# Nanobody design against a Lachnospiraceae DUF3783 domain-containing protein

The nanobody covers a surface of this target made of two helices, a short strand and the loop that follows it. One helix is largely nonpolar where the binder meets it, while the other mixes glutamates with bulky side chains. All complexes here are modeled, and the binding outcomes drawn from them are predictions, not measurements.

Target sequence: MEKKILYIHRKDVDKVNKVRGVAIIRKIRLLSAPEEEILSLPEDAELLKFIGFSPKEVGEFLTDLKKLGIRVDLKCMETEHNRDWSLLQLYKELEEEHQYMTARRQEQQNEENPS

Starting nanobody: EVQLQASGGGLVQAGGSLRLSCAASGRTFGIIVTAWFRQAPGKEREFVTAIEWNSGSTSYTDSVKGRFTISRDNAKNTVYLEMNSLKPEDTAVYYCATLVNPGITDYAKPDVYDYWGQGTQVTVSS

Here is the predicted structure of the unmutated complex.
Amino acid sequence: MEKKILYIHRKDVDKVNKVRGVAIIRKIRLLSAPEEEILSLPEDAELLKFIGFSPKEVGEFLTDLKKLGIRVDLKCMETEHNRDWSLLQLYKELEEEHQYMTARRQEQQNEENPS
Amino acid sequence: EVQLQASGGGLVQAGGSLRLSCAASGRTFGIIVTAWFRQAPGKEREFVTAIEWNSGSTSYTDSVKGRFTISRDNAKNTVYLEMNSLKPEDTAVYYCATLVNPGITDYAKPDVYDYWGQGTQVTVSS
């Protein structure tokens, strides 16, 4: 299956160029989304979706991003469940899961290290 | 968040078979891998097997290869573990776990897994 990414950052054009540069070097196809869908997101929205990647290939791509000082919190692989979602729905689900996991880590850290 | 329900454990004689189930609910859309781990009394939790939800690709620890089979039913959000030719050393609490964080490649490490089910006891008598 052809490898593709959808990368959205509504504000940071330099970061977009760097992420796209990694994709181009690795011969990964760049997807875009309709402008009206991008505009429905929060103005600071960022997300990264991997299509046709194995988990190993995702790890290699993320390692390349890390070498450039790039971190993306909201990321996923395409699944049969999310493939037909609108961009806004994808963003909301990724944000909610990220918030849940962040809160869970903070609670676990507080239980291990009560002040 | 994902909630996992493991079931199907029990008491069986050596040479017997069991089928475990791991049913997922909640935000299952992001599950990448489901794995089975087991923990015998006085031992650390050990990797048994894993399956990738998208590809169906599987991996197994050496001691269960040829005896255990992991499979998935994505429509039911459920992963199965068919255990055949059971031995007393297979006696353990079996746990299922899911990974939703993309980019993880070492499925045998328990600490990479984001969600864990309650265990189901498997006891194999001699």

Numbering runs sequentially along each chain, without an antibody numbering scheme. Mutations are always in the binder, and the residues they contact are the target's. The starting design is the first lead.

1. I32E puts an acid in CDR1, where isoleucine packs against target M77. Predicted affinity decreases, and the starting design remains the current lead. The candidate has no reliable modeled pose, but a charge is probably a poor partner for methionine's nonpolar side chain.

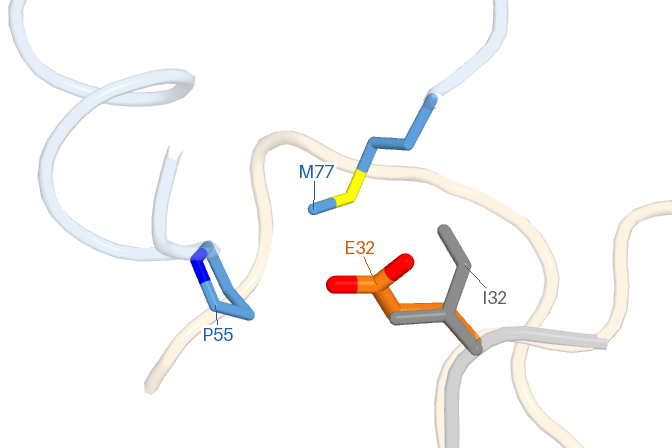
I32E overlaid on the earlier pose near target P55 and M77, with the old side chain gray, the new one orange and target residues blue. In every panel, a dashed line is a polar contact in that particular model; the text counts only contacts that most of the models share.

2. G103D replaces a CDR3 glycine that grazes target P55, V58, G59 and L62. The mutation is predicted to impair binding and is dropped. The complex cannot be modeled with confidence; aspartate may crowd this helix face or restrict a backbone that needs glycine's freedom.

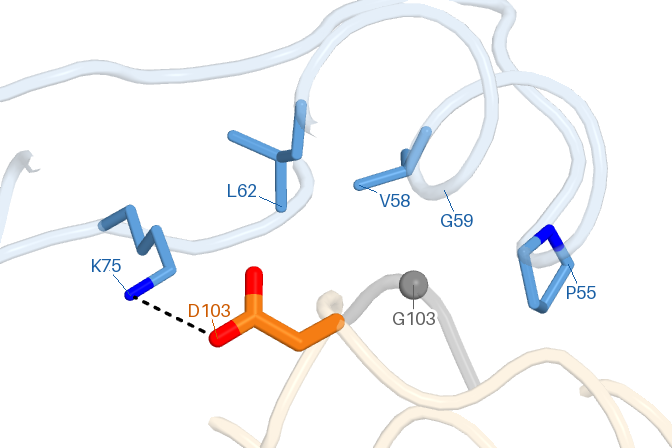
G103D with target P55, V58, G59, L62 and K75.

3. This candidate combines F29Q, N54D, Y107F and Y115D. Binder F29 packs on target W85 and E93, N54 hydrogen-bonds to the E78 backbone, and Y107 brushes P55. Binder Y115 hydrogen-bonds to E97 and lies against Y100, M101 and R104. Predicted affinity decreases, so the lead stands. The pose is uncertain, and losing two well-packed rings is a plausible but untested cause.

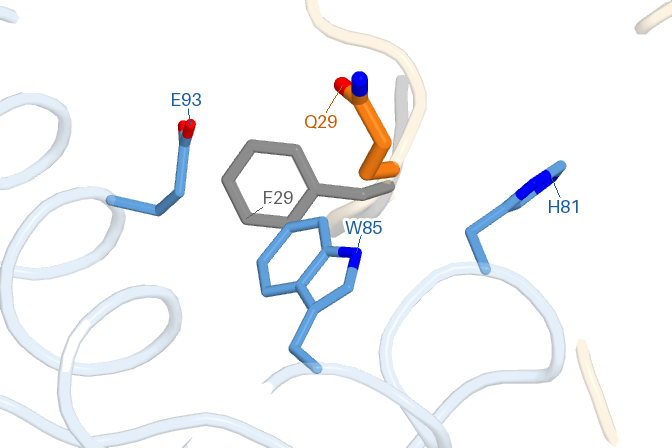
F29Q with target H81, W85 and E93.

4. V100Y enlarges a CDR3 valine that only just reaches target E97. It is predicted to impair binding and is not kept. No dependable pose emerges, though the ring may be too large for this position.

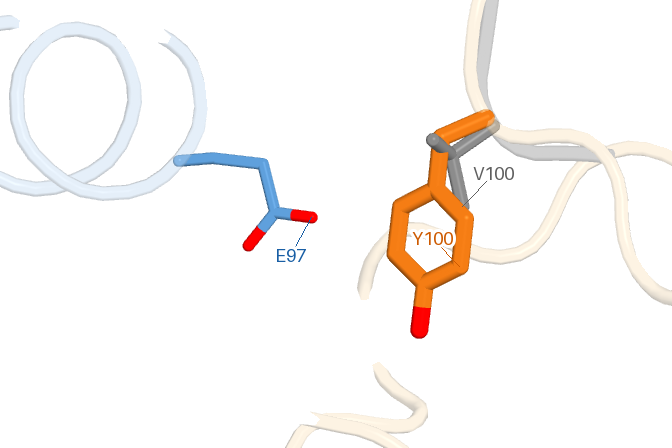
V100Y with target E97.

5. Y107F, alone this time, removes the hydroxyl from a CDR3 tyrosine in light contact with target P55. Predicted affinity increases, and this becomes the current lead. Phenylalanine now packs against P55, suggesting that a fully nonpolar ring settles better on the proline. The other mutations in candidate 3 apparently masked this benefit.

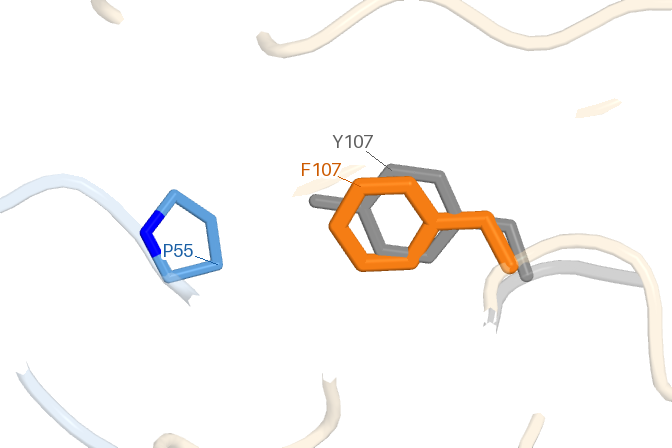
Y107F with target P55.

6. R27I, T28L, G103Y and D114S come together. Binder R27 forms salt bridges with target E93 and E96, T28 skims H81, and G103 sits by the nonpolar helix. Binder D114 packs on M101 and makes a backbone hydrogen bond to R104. Predicted affinity decreases sharply, and the set is discarded. With no trustworthy pose, lost salt bridges and crowding at binder position 103 are only possible explanations.

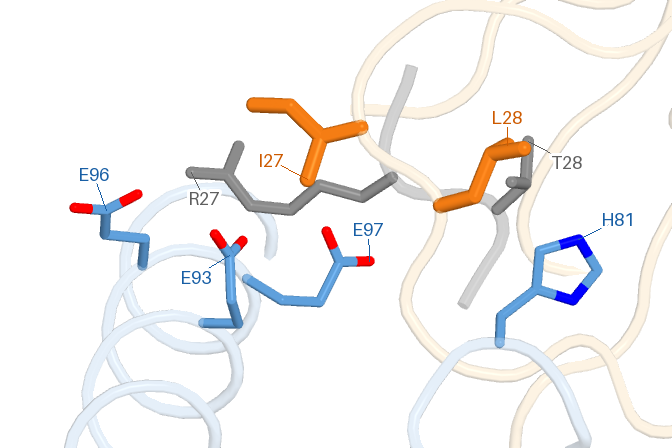
R27I and T28L overlaid on the earlier pose, with target H81, E93, E96 and E97.

7. R27K, F29Y, N54T and Y115P alter the binder's contacts with the target's glutamates, W85, the E78 backbone and Y100, respectively. Together they are predicted to impair binding severely, leaving the lead unchanged. The binder's placement is unresolved. Proline cannot supply tyrosine's aromatic surface or hydroxyl, but any of the four could contribute.

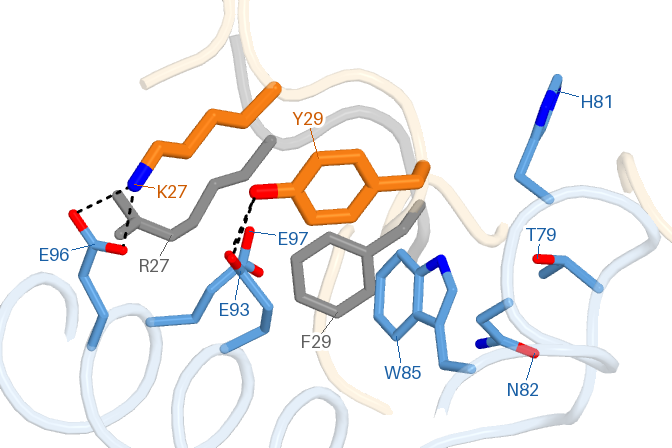
F29Y and R27K with target T79, H81, N82, W85, E93, E96 and E97.

8. I104Q makes a CDR3 residue polar where isoleucine has only marginal contact with target P55. Predicted affinity increases greatly, and the candidate takes over as lead. Glutamine touches P55 just as lightly, so the contacts do not explain the gain. It may suit solvent exposure or the loop's shape better.

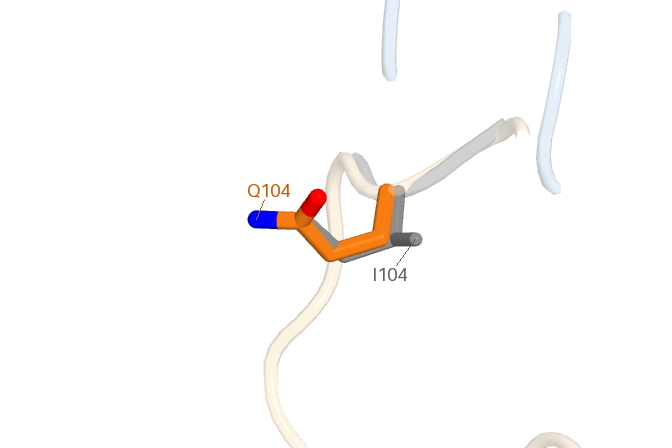
I104Q, with no target residue close enough to be drawn.

9. G30S and I31L in CDR1 accompany N101R and T105D in CDR3. Binder G30 has no steady contact, while I31 brushes target T79, N101 brushes K75, and T105 brushes P55 and K56. The set is predicted to improve binding, and all four carry forward. Binder R101 now packs on target M101, S30 and L31 graze T79, and D105 makes no lasting contact. Elsewhere, binder R27 gains a salt bridge to E93 and I32 packs on P55, although E1 comes near the like-charged E97. The added packing and charge pairing may explain the gain, but no single mutation can be credited.

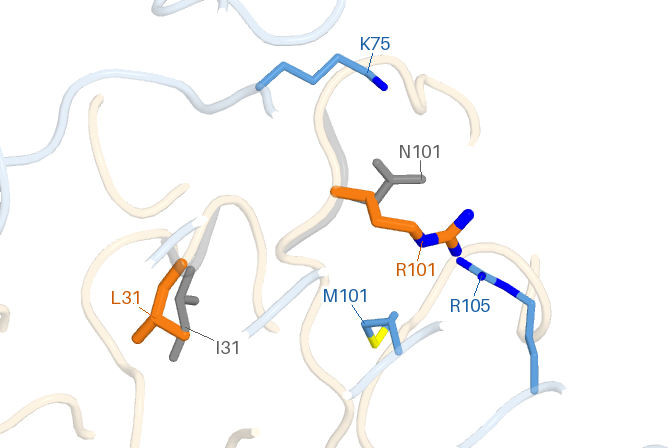
N101R and I31L with target K75, M101 and R105.

10. The mutations are R27N, F29L, V100I and G103D. In the current lead, binder R27 pairs with target E93, E96 and E97, and F29 packs on N82, W85, E93 and L94. Binder V100 and G103 lightly touch E97 and the nonpolar helix, respectively. Predicted affinity decreases steeply, and none is kept. Asparagine makes no salt bridges, leucine loses L94, and binder Y115 no longer packs on M101 or R104. These losses probably outweigh new packing by binder I100 on E97, D103 on K75 and P102 on M77.

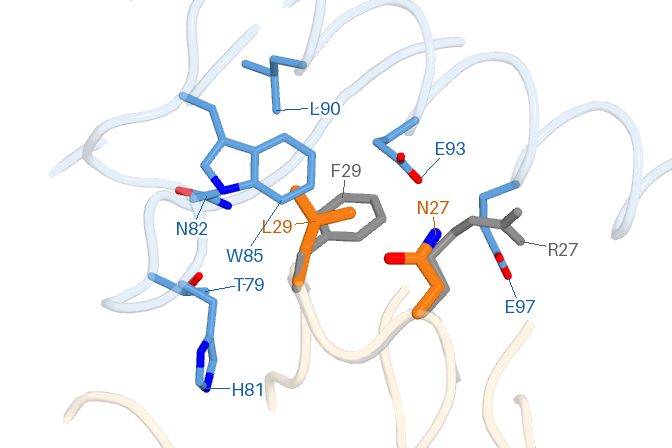
F29L and R27N with target T79, H81, N82, W85, L90, E93 and E97.

11. F107Y restores the hydroxyl to the ring packed against target P55. This is predicted to impair binding strongly, so phenylalanine stays. Tyrosine again makes only glancing contact, supporting the inference from candidate 5 that the proline prefers a nonpolar ring.

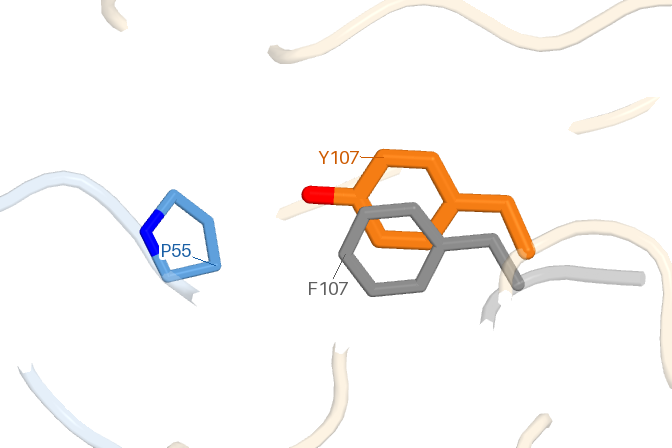
F107Y with target P55.

12. P102V replaces the CDR3 proline resting on target K75 and C76. Predicted affinity decreases, and proline is retained. Valine adds packing on V58 and M77, and binder S30 gains a hydrogen bond to E97. However, binder E1 loses its backbone hydrogen bond to E97, and R27 stops packing there. Proline's rigidity may matter more than the extra local contact.

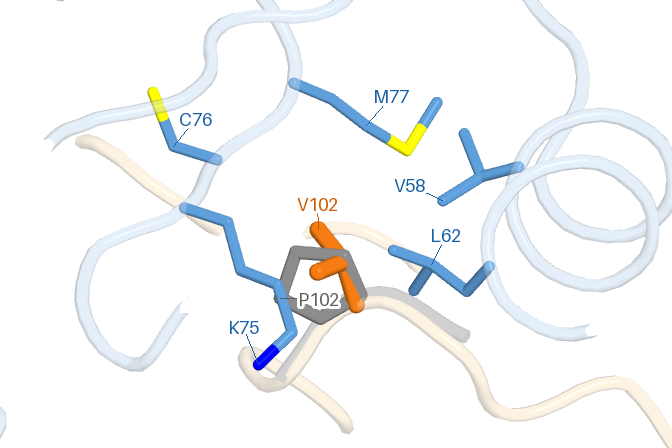
P102V with target V58, L62, K75, C76 and M77.

13. P110E changes a CDR3 residue with no persistent target contact. Predicted affinity is essentially unchanged, and the current lead is kept. Glutamate also stays clear of the target, which probably explains why it is tolerated.

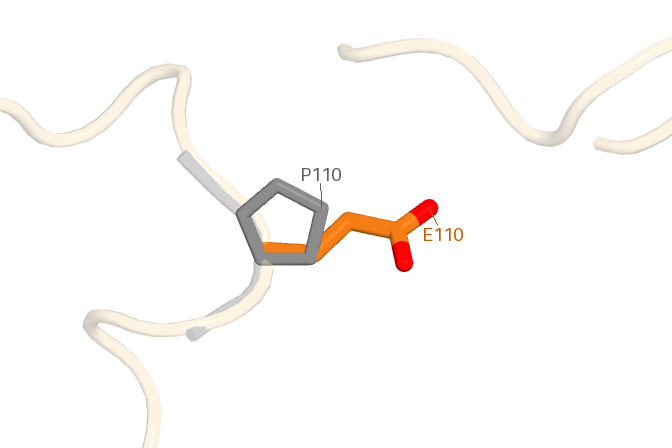
P110E, with no target residue near enough to be shown.

14. R27K and F29Y return, now with N54F and Y115R. The original residues engage the target's glutamate cluster, W85, the E78 backbone and the Y100 patch. The candidate is predicted to impair binding heavily and is set aside. The model gives no convincing pose. Phenylalanine cannot make asparagine's side-chain hydrogen bond, and arginine could be repelled by target R104, but neither effect is isolated.

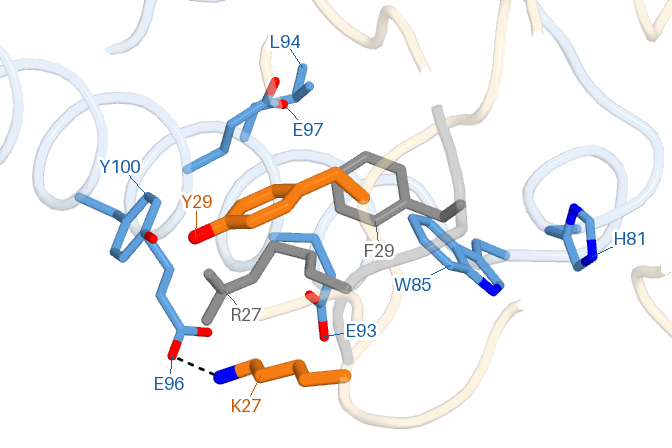
F29Y and R27K with target H81, W85, E93, L94, E96, E97 and Y100.

15. E52V removes a CDR2 acid that packs against target P55. Predicted affinity decreases substantially, so glutamate stays. Valine still packs on P55, but binder R27 loses its salt bridge to E97 and binder R101 approaches the like-charged target R105. The cost may therefore come from a shift across the interface.

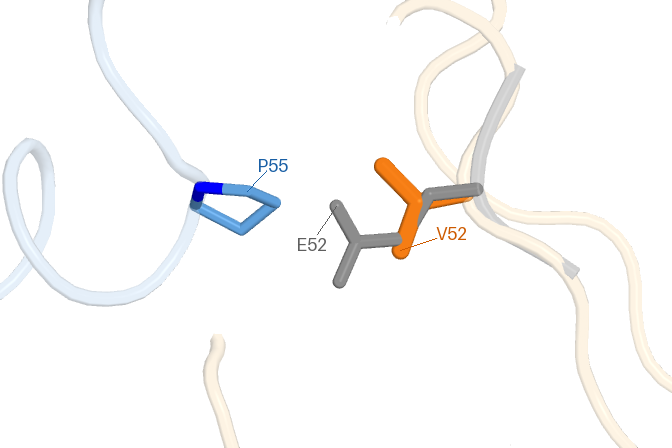
E52V with target P55.

16. G103F puts a ring where glycine lightly touches target V58, G59 and L62. It is predicted to impair binding and is not adopted. Phenylalanine makes only faint contacts itself. Binder P102 gains packing on F50 and V58, but R27 loses its hold on E97 and binder R101 nears target R105. Since aspartate also fares poorly here, the likely problem is added bulk or lost flexibility.

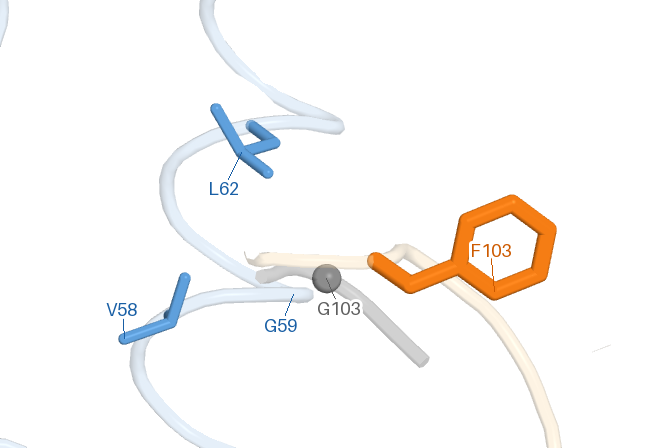
G103F with target V58, G59 and L62.

The best design is candidate 9, carrying G30S, I31L, N101R, I104Q, T105D and Y107F. Its interface is modeled with confidence, and its predicted affinity is far higher than the starting design's.

Final nanobody: EVQLQASGGGLVQAGGSLRLSCAASGRTFSLIVTAWFRQAPGKEREFVTAIEWNSGSTSYTDSVKGRFTISRDNAKNTVYLEMNSLKPEDTAVYYCATLVRPGQDDFAKPDVYDYWGQGTQVTVSS

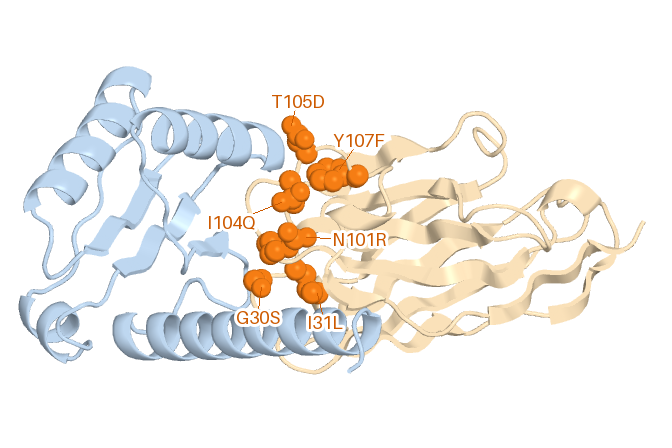
The final complex, with the target pale blue, the binder pale orange and side chains that differ from the start as orange spheres.

The predictions favor a binder that engages both helices and the strand and loop between them. On the acidic helix, they favor binder R27 against target E93, E96 and E97, and Y115 against Y100, M101 and R104, with D114 and R101 also covering target M101. Binder F29 supplies a ring for W85, and N54 a hydrogen bond to the E78 backbone. These positions were changed only in groups, so their individual importance is less certain.

Single mutations give firmer guidance. The predictions favor nonpolar binder F107 on target P55, hydrophobic I32 on M77 and rigid P102 on the strand, along with glycine at binder position 103, glutamine at 104 and glutamate at 52. They argue against an acid at 32, tyrosine at 100 or 107, and added bulk at 103. Extra local packing is not enough when it comes with lost contacts to the target's glutamates.